# Designing a minibinder for the toxin RelG

The target is the toxin RelG from Cyanobacteriota, or possibly one domain of it. The binding site spans several strands, neighbouring loops and part of a helix. Every structure and outcome here is a computational prediction, with nothing measured in the laboratory.

Target sequence: MDYSIKISKSVQKQIDNLPNPIKSRILEKIKDLSIEPRPSGVVELKNSDYEYRLPVGDYRVRYEIDDPKQAILILQCKHRKDVYR

Starting binder, a 93-residue design with three helices: DALNARVGREGRRLVAEGRAAIVEARALPLEEAHQLLLDRSDAYQDFYEDLVDPNYDRLSPAVRRLIAREVDPAFFRVKAFIKAYRREIRELQ

Here is the predicted structure of the unmutated complex.
Amino acid sequence: MDYSIKISKSVQKQIDNLPNPIKSRILEKIKDLSIEPRPSGVVELKNSDYEYRLPVGDYRVRYEIDDPKQAILILQCKHRKDVYR
Amino acid sequence: DALNARVGREGRRLVAEGRAAIVEARALPLEEAHQLLLDRSDAYQDFYEDLVDPNYDRLSPAVRRLIAREVDPAFFRVKAFIKAYRREIRELQ
């Protein structure tokens, strides 16, 4: 059974503000989470309660998984800062 | 040495910025407060993953103590506020 995906108004604005090549890739990756909520390349956050960061190019999609409800909440979609790389 | 100085400096900066962000979030609408603190927790996460964890064996006892006694608690406090804001957002839905 597929996971439901919820995107708040503020996160939708973040996605809407992305350049089109990366916006389409991010939307596709988000859609894919409904079928595979923990794809290869995803990083579980330190001391998280099922929070993950999925890299997409120079951007990150941060999300939370509620496995009992089979629900995914998209928390943030933003450009990765390169402070330490 | 340069590594320990860098880690110490960045750790103290994150502590100060985390405290400031918690105060700033109190004056923001709920969704904006949540997003601000998510941004700050990302900075902590990057610090641990990119700077601290790969170099831990080279860190001095003083820098390791700074991380354990000051940086870790500040990070956990930011995360506690994130969870509180997220819970409130869910209750409005």

Each variant mutates the incumbent, the best binder so far, and is compared with it.

## Ser41 to Asp

Q: What does mutating Ser41 to Asp in helix 2 do?

A: It is expected to help greatly, and this variant becomes the incumbent. A hydrogen bond to the target's Arg62 becomes a salt bridge, while binder Asp42 gains one with target Arg60. Added negative charge probably suits this arginine-rich patch.

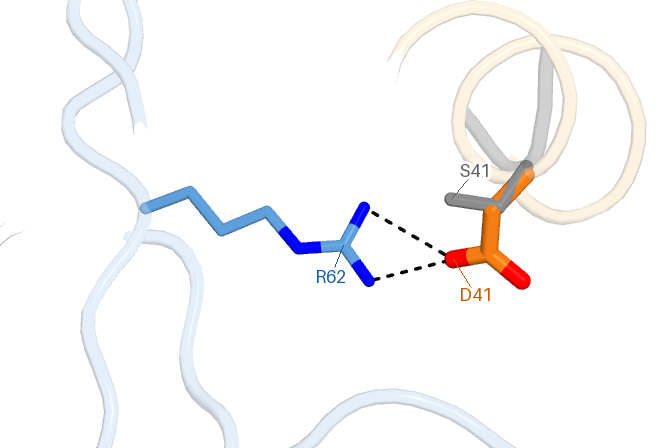
Ser41 to Asp beside target Arg62, with the old side chain gray, the new one orange and target residues blue. Here and below, any dashes link polar atoms that lie close in one sampled model; the text follows the consensus of the predictions, so the two can differ.

## Gln35 to Val, Leu51 to Phe

Q: How do Gln35 to Val and Leu51 to Phe, both in helix 2, fare together?

A: They are expected to hurt badly. Valine loses glutamine's hydrogen bonds to the target's Gln14, Gln76 and Leu75 backbone. Phenylalanine rests against target Tyr84 as leucine does. The lost bonds are the likelier cause, though neither mutation is tested alone.

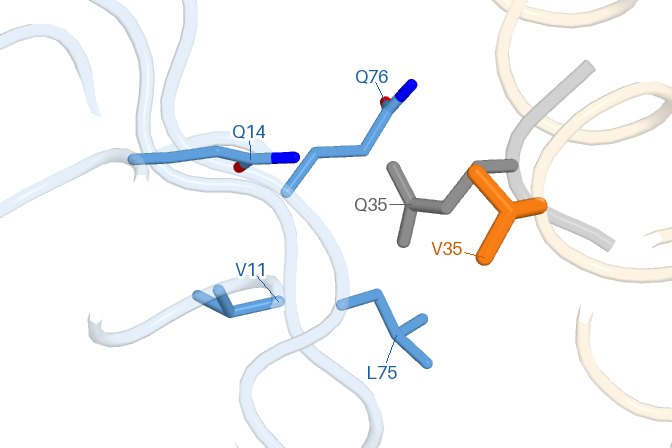
Gln35 to Val near target Gln14, Leu75 and Gln76.

## Asp41 to Glu

Q: What follows from lengthening Asp41 to Glu?

A: The mutation is expected to hurt. Glutamate keeps the salt bridge with target Arg62 but comes close to target Glu51. Repulsion between the acids may explain the cost.

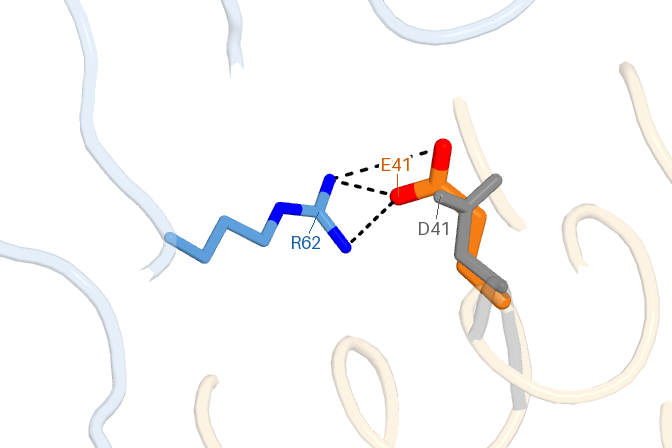
Asp41 to Glu beside target Arg62.

## Glu49 to Gly, Asp50 to Glu

Q: What happens with Glu49 to Gly and Asp50 to Glu, late in helix 2?

A: This pair is expected to help and joins Asp41 in the incumbent. Position 49 gives up its salt bridge with target Arg53 and only grazes target Lys46. Position 50 leaves the target's Arg80 and Tyr84 to pair with Arg60. The longer acid may be better placed, but the credit cannot be divided.

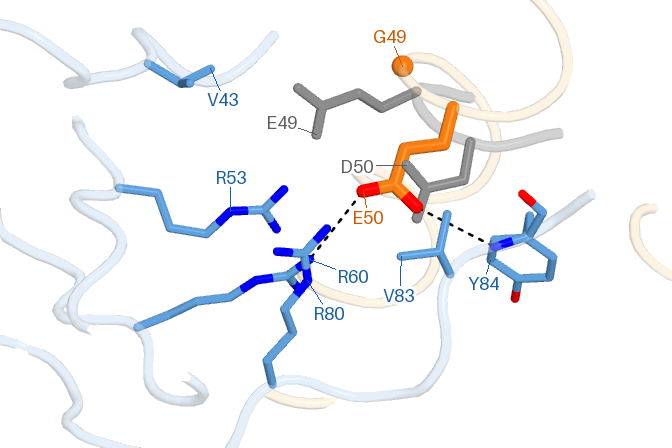
Glu49 to Gly and Asp50 to Glu near target Arg53, Arg60, Arg80 and Tyr84.

## Asp53 to Glu

Q: Does Asp53 to Glu, in the loop after helix 2, matter?

A: Little change is expected, so the incumbent stays. Both acids form a salt bridge with target Lys46, suggesting that either length serves.

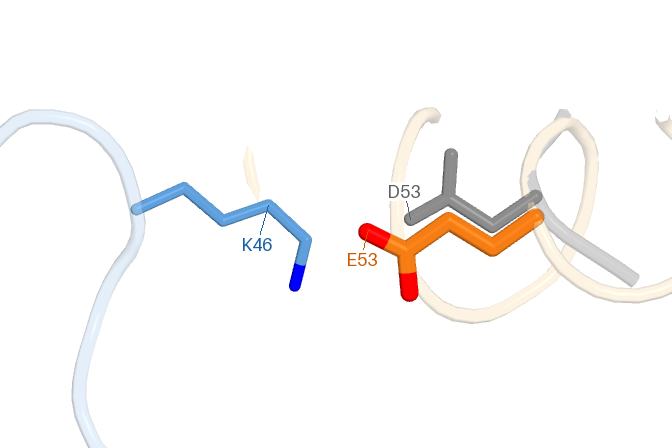
Asp53 to Glu beside target Lys46.

## His34 to Val, Asp39 to Phe

Q: What comes of His34 to Val with Asp39 to Phe in helix 2?

A: The combination is expected to hurt. Position 34 loses a faint contact with target Leu75. Phenylalanine lies against the target's Gln76, Lys78 and Asp82 through Tyr84, but sacrifices aspartate's hydrogen bond to Gln76 and salt bridge with Lys78. Broader packing may be poor compensation.

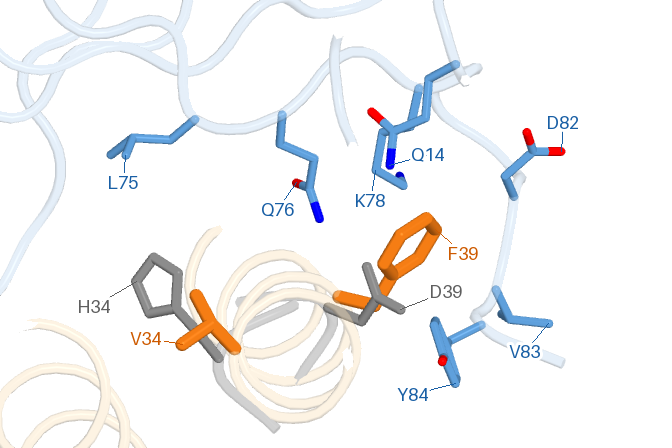
His34 to Val and Asp39 to Phe near target Leu75, Gln76, Lys78 and Tyr84.

## Arg6 to Glu, Asp41 to Glu

Q: How does Arg6 to Glu in helix 1 combine with Asp41 to Glu?

A: Together they are expected to hurt severely. Position 6 loses slight contact with the target's Val83 and Tyr84. Glu41 again nears target Glu51, and binder Glu50 loses its bridge to target Arg60. Glu41 probably contributes, given its earlier result, but the share of Glu6 is unknown.

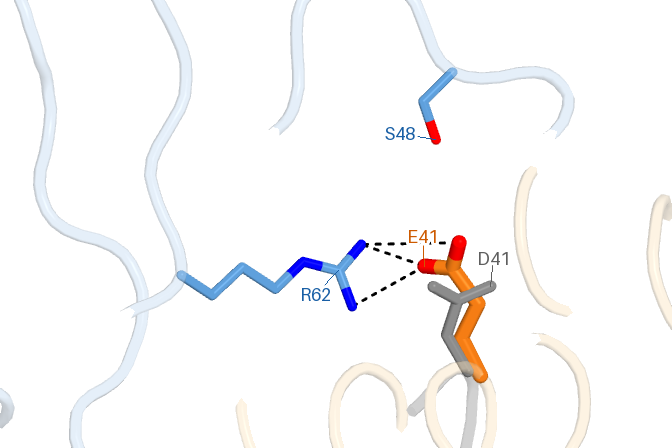
Asp41 to Glu near target Ser48 and Arg62.

## Phe81 to Ala

Q: What is the effect of trimming Phe81 to Ala in helix 3?

A: It is expected to be neutral and is not kept. Neither side chain makes lasting contact with the target.

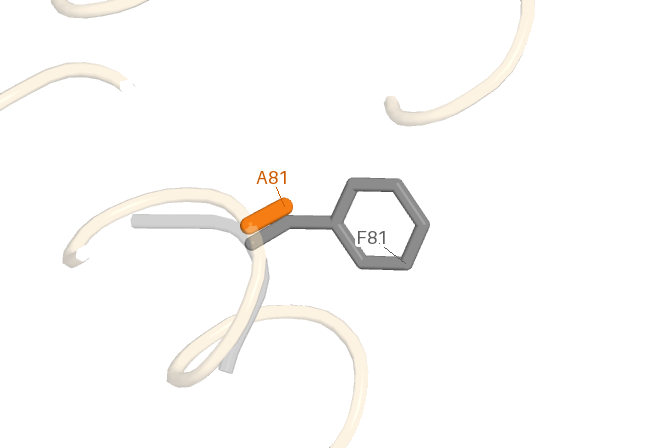
Phe81 to Ala, with no target residue close enough to draw.

## Arg86 to Val

Q: How does Arg86 to Val in helix 3 fare?

A: Valine is expected to hurt. Arginine bridges to the target's Glu51 and Glu64 and packs against Leu75, whereas valine only brushes Glu64, Leu73 and Leu75. Those salt bridges apparently outweigh arginine's closeness to the like-charged target Arg62.

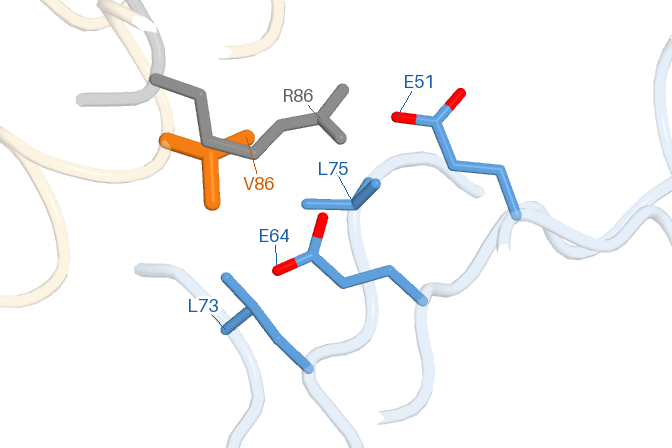
Arg86 to Val near target Glu51, Glu64, Leu73 and Leu75.

## Asp46 to Asn, Arg86 to Gln

Q: What if Asp46 to Asn in helix 2 accompanies Arg86 to Gln?

A: The two amides are expected to hurt a great deal. Asn46 trades salt bridges with the target's Arg53 and Arg60 for a hydrogen bond to Arg53. Gln86 likewise only hydrogen-bonds to target Glu51 and Glu64. Charge seems to matter at one or both positions.

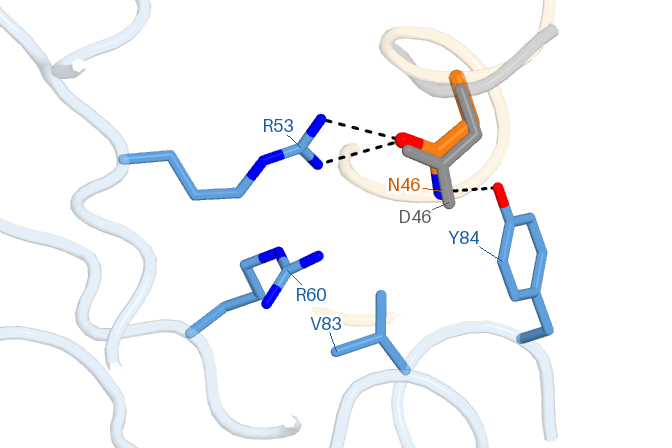
Asp46 to Asn near target Arg53, Arg60 and Tyr84.

## Ala27 to Gly

Q: What does Ala27 to Gly in helix 1 do?

A: No real difference is expected, and alanine stays. The position has no consistent target contact before or after.

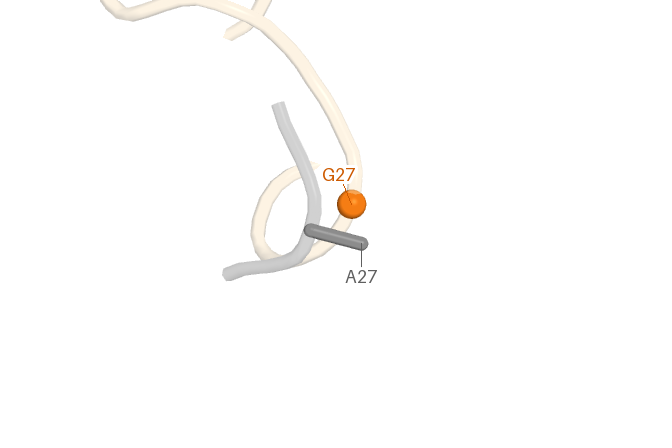
Ala27 to Gly, with no target residue near enough to show.

## Glu32 to Asp

Q: What about shortening Glu32 to Asp in helix 2?

A: The variant is expected to tie with the incumbent, which remains. The charge is unchanged, and neither acid holds on to the target.

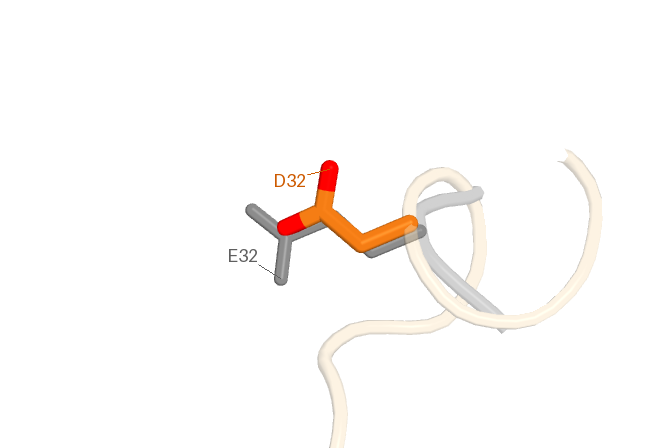
Glu32 to Asp, with no target residue within drawing range.

## Leu38 to Asp

Q: What results from Leu38 to Asp in helix 2?

A: This mutation is expected to hurt sharply. Leucine nestles against the target's Arg62, Leu75 and Gln76. Aspartate keeps only Arg62 of these and approaches target Glu51. Lost nonpolar packing probably costs most, with repulsion adding to it.

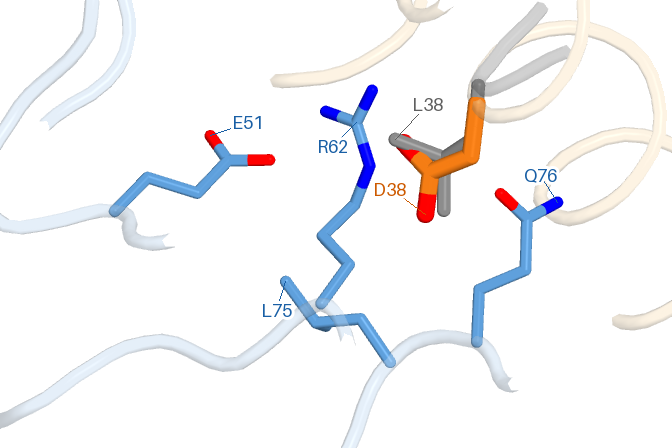
Leu38 to Asp among target Glu51, Arg62, Leu75 and Gln76.

## Phe75 to Asn

Q: How does Phe75 to Asn in helix 3 turn out?

A: It is expected to hurt. The ring's packing against the target's Lys46 and Asn47 gives way to a hydrogen bond with Asn47, and binder Glu50 loses target Arg60. A small polar group seems to cover this loop less well.

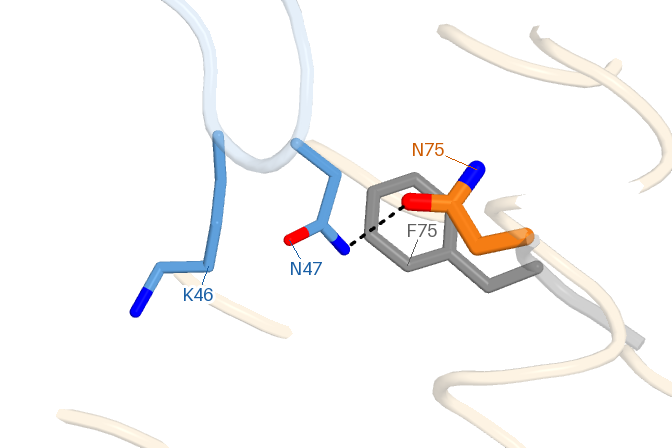
Phe75 to Asn beside target Lys46 and Asn47.

## Arg13 to Gln, Leu38 to Gln

Q: What do Arg13 to Gln in helix 1 and Leu38 to Gln do together?

A: They are expected to hurt considerably. Position 13 loses a glancing contact with target Tyr84. Gln38 still lies against target Arg62 and hydrogen-bonds to the backbone of target Leu75, but no longer packs against Leu75 or Gln76. As with Asp38, a polar replacement seems unsuitable, though Gln13 may contribute.

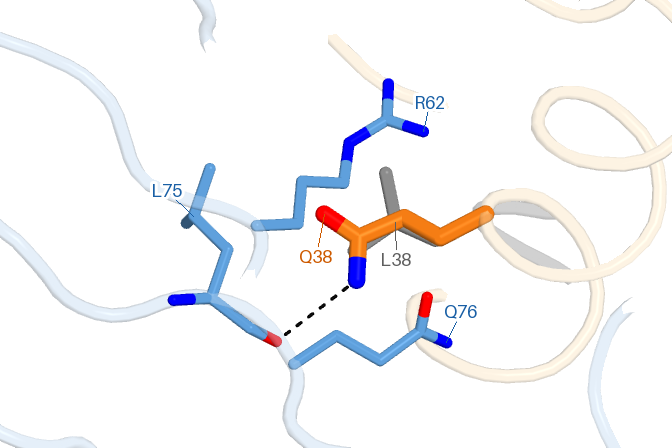
Leu38 to Gln near target Arg62, Leu75 and Gln76.

## Gln45 to Thr, Lys83 to Leu

Q: What follows Gln45 to Thr in helix 2 with Lys83 to Leu in helix 3?

A: The pair is expected to hurt heavily. In the incumbent, Gln45 packs against the target's Leu45 and Lys46 and hydrogen-bonds to the latter's backbone, while Lys83 pairs with target Asp49. The variant cannot be placed reliably on the target, so its contacts offer no explanation.

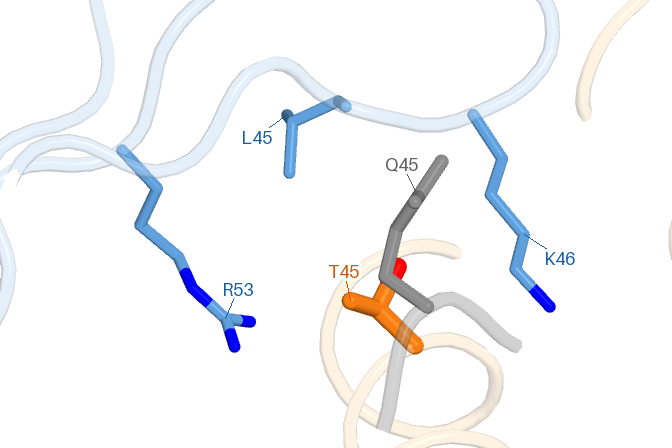
Gln45 to Thr with target Leu45, Lys46 and Arg53.

## Glu50 to Leu, Phe75 to Trp

Q: How do Glu50 to Leu and Phe75 to Trp perform?

A: This variant is expected to hurt binding. Tryptophan preserves packing against the target's Lys46 and Asn47, but leucine drops the salt bridge with target Arg60. The binder's Asp53 and Lys83 also lose their bridges. Either mutation could be responsible.

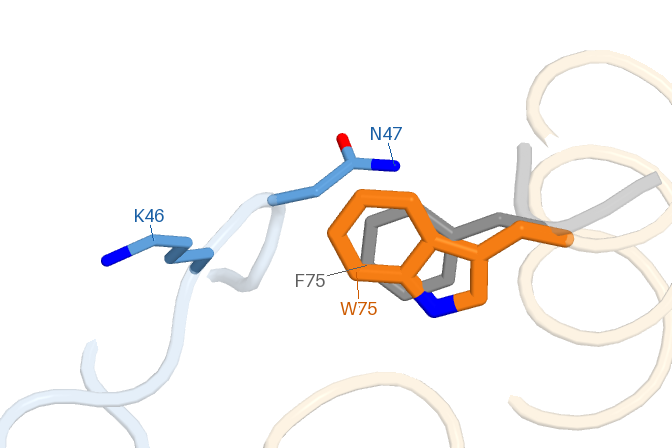
Phe75 to Trp beside target Lys46 and Asn47.

## Arg6 to Ile, Gln35 to Lys

Q: What is the result of Arg6 to Ile with Gln35 to Lys?

A: These mutations are expected to hurt substantially. Ile6 has no stable target contact, and Lys35 merely skims the target's Gln14 and Gln76. Glutamine can both donate and accept hydrogen bonds, while lysine's side chain only donates. That may explain the loss, although neither mutation is isolated.

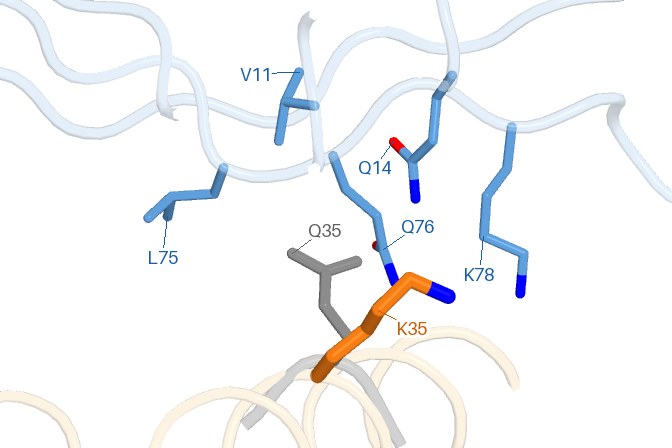
Gln35 to Lys near target Gln14, Leu75, Gln76 and Lys78.

## The final design

The best design carries Ser41 to Asp, Glu49 to Gly and Asp50 to Glu. It is predicted to bind far better than the starting binder, with a confidently modelled interface.

Final sequence: DALNARVGREGRRLVAEGRAAIVEARALPLEEAHQLLLDRDDAYQDFYGELVDPNYDRLSPAVRRLIAREVDPAFFRVKAFIKAYRREIRELQ

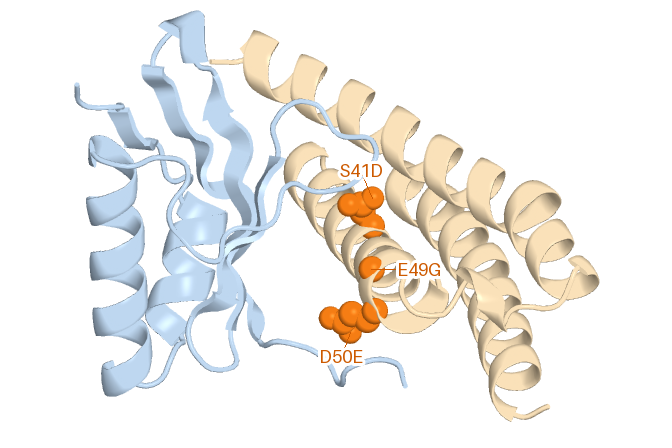
The final complex, with the target pale blue, the binder pale orange and side chains that differ from the start as orange spheres.

## What this target wants

The predictions favor an acidic helix 2 facing the target's basic residues. Binder Asp41 meets Arg62, Asp39 meets Lys78, and Asp42, Asp46 and Glu50 gather around Arg53 and Arg60. On helix 3, they favor positive Arg86 opposite the target's Glu51 and Glu64.

They also favor nonpolar Leu38 against target Leu75 and an aromatic residue at binder position 75 against the target's Lys46 and Asn47. Binder Gln35, Gln45 and Lys83 look worth keeping, although they change only in paired mutations.

The modelling argues against a longer acid at binder position 41, polar residues at 38, and trading salt bridges for neutral contacts at 39, 46 or 86. Binder positions 27, 32, 53 and 81 appear to tolerate the substitutions tried.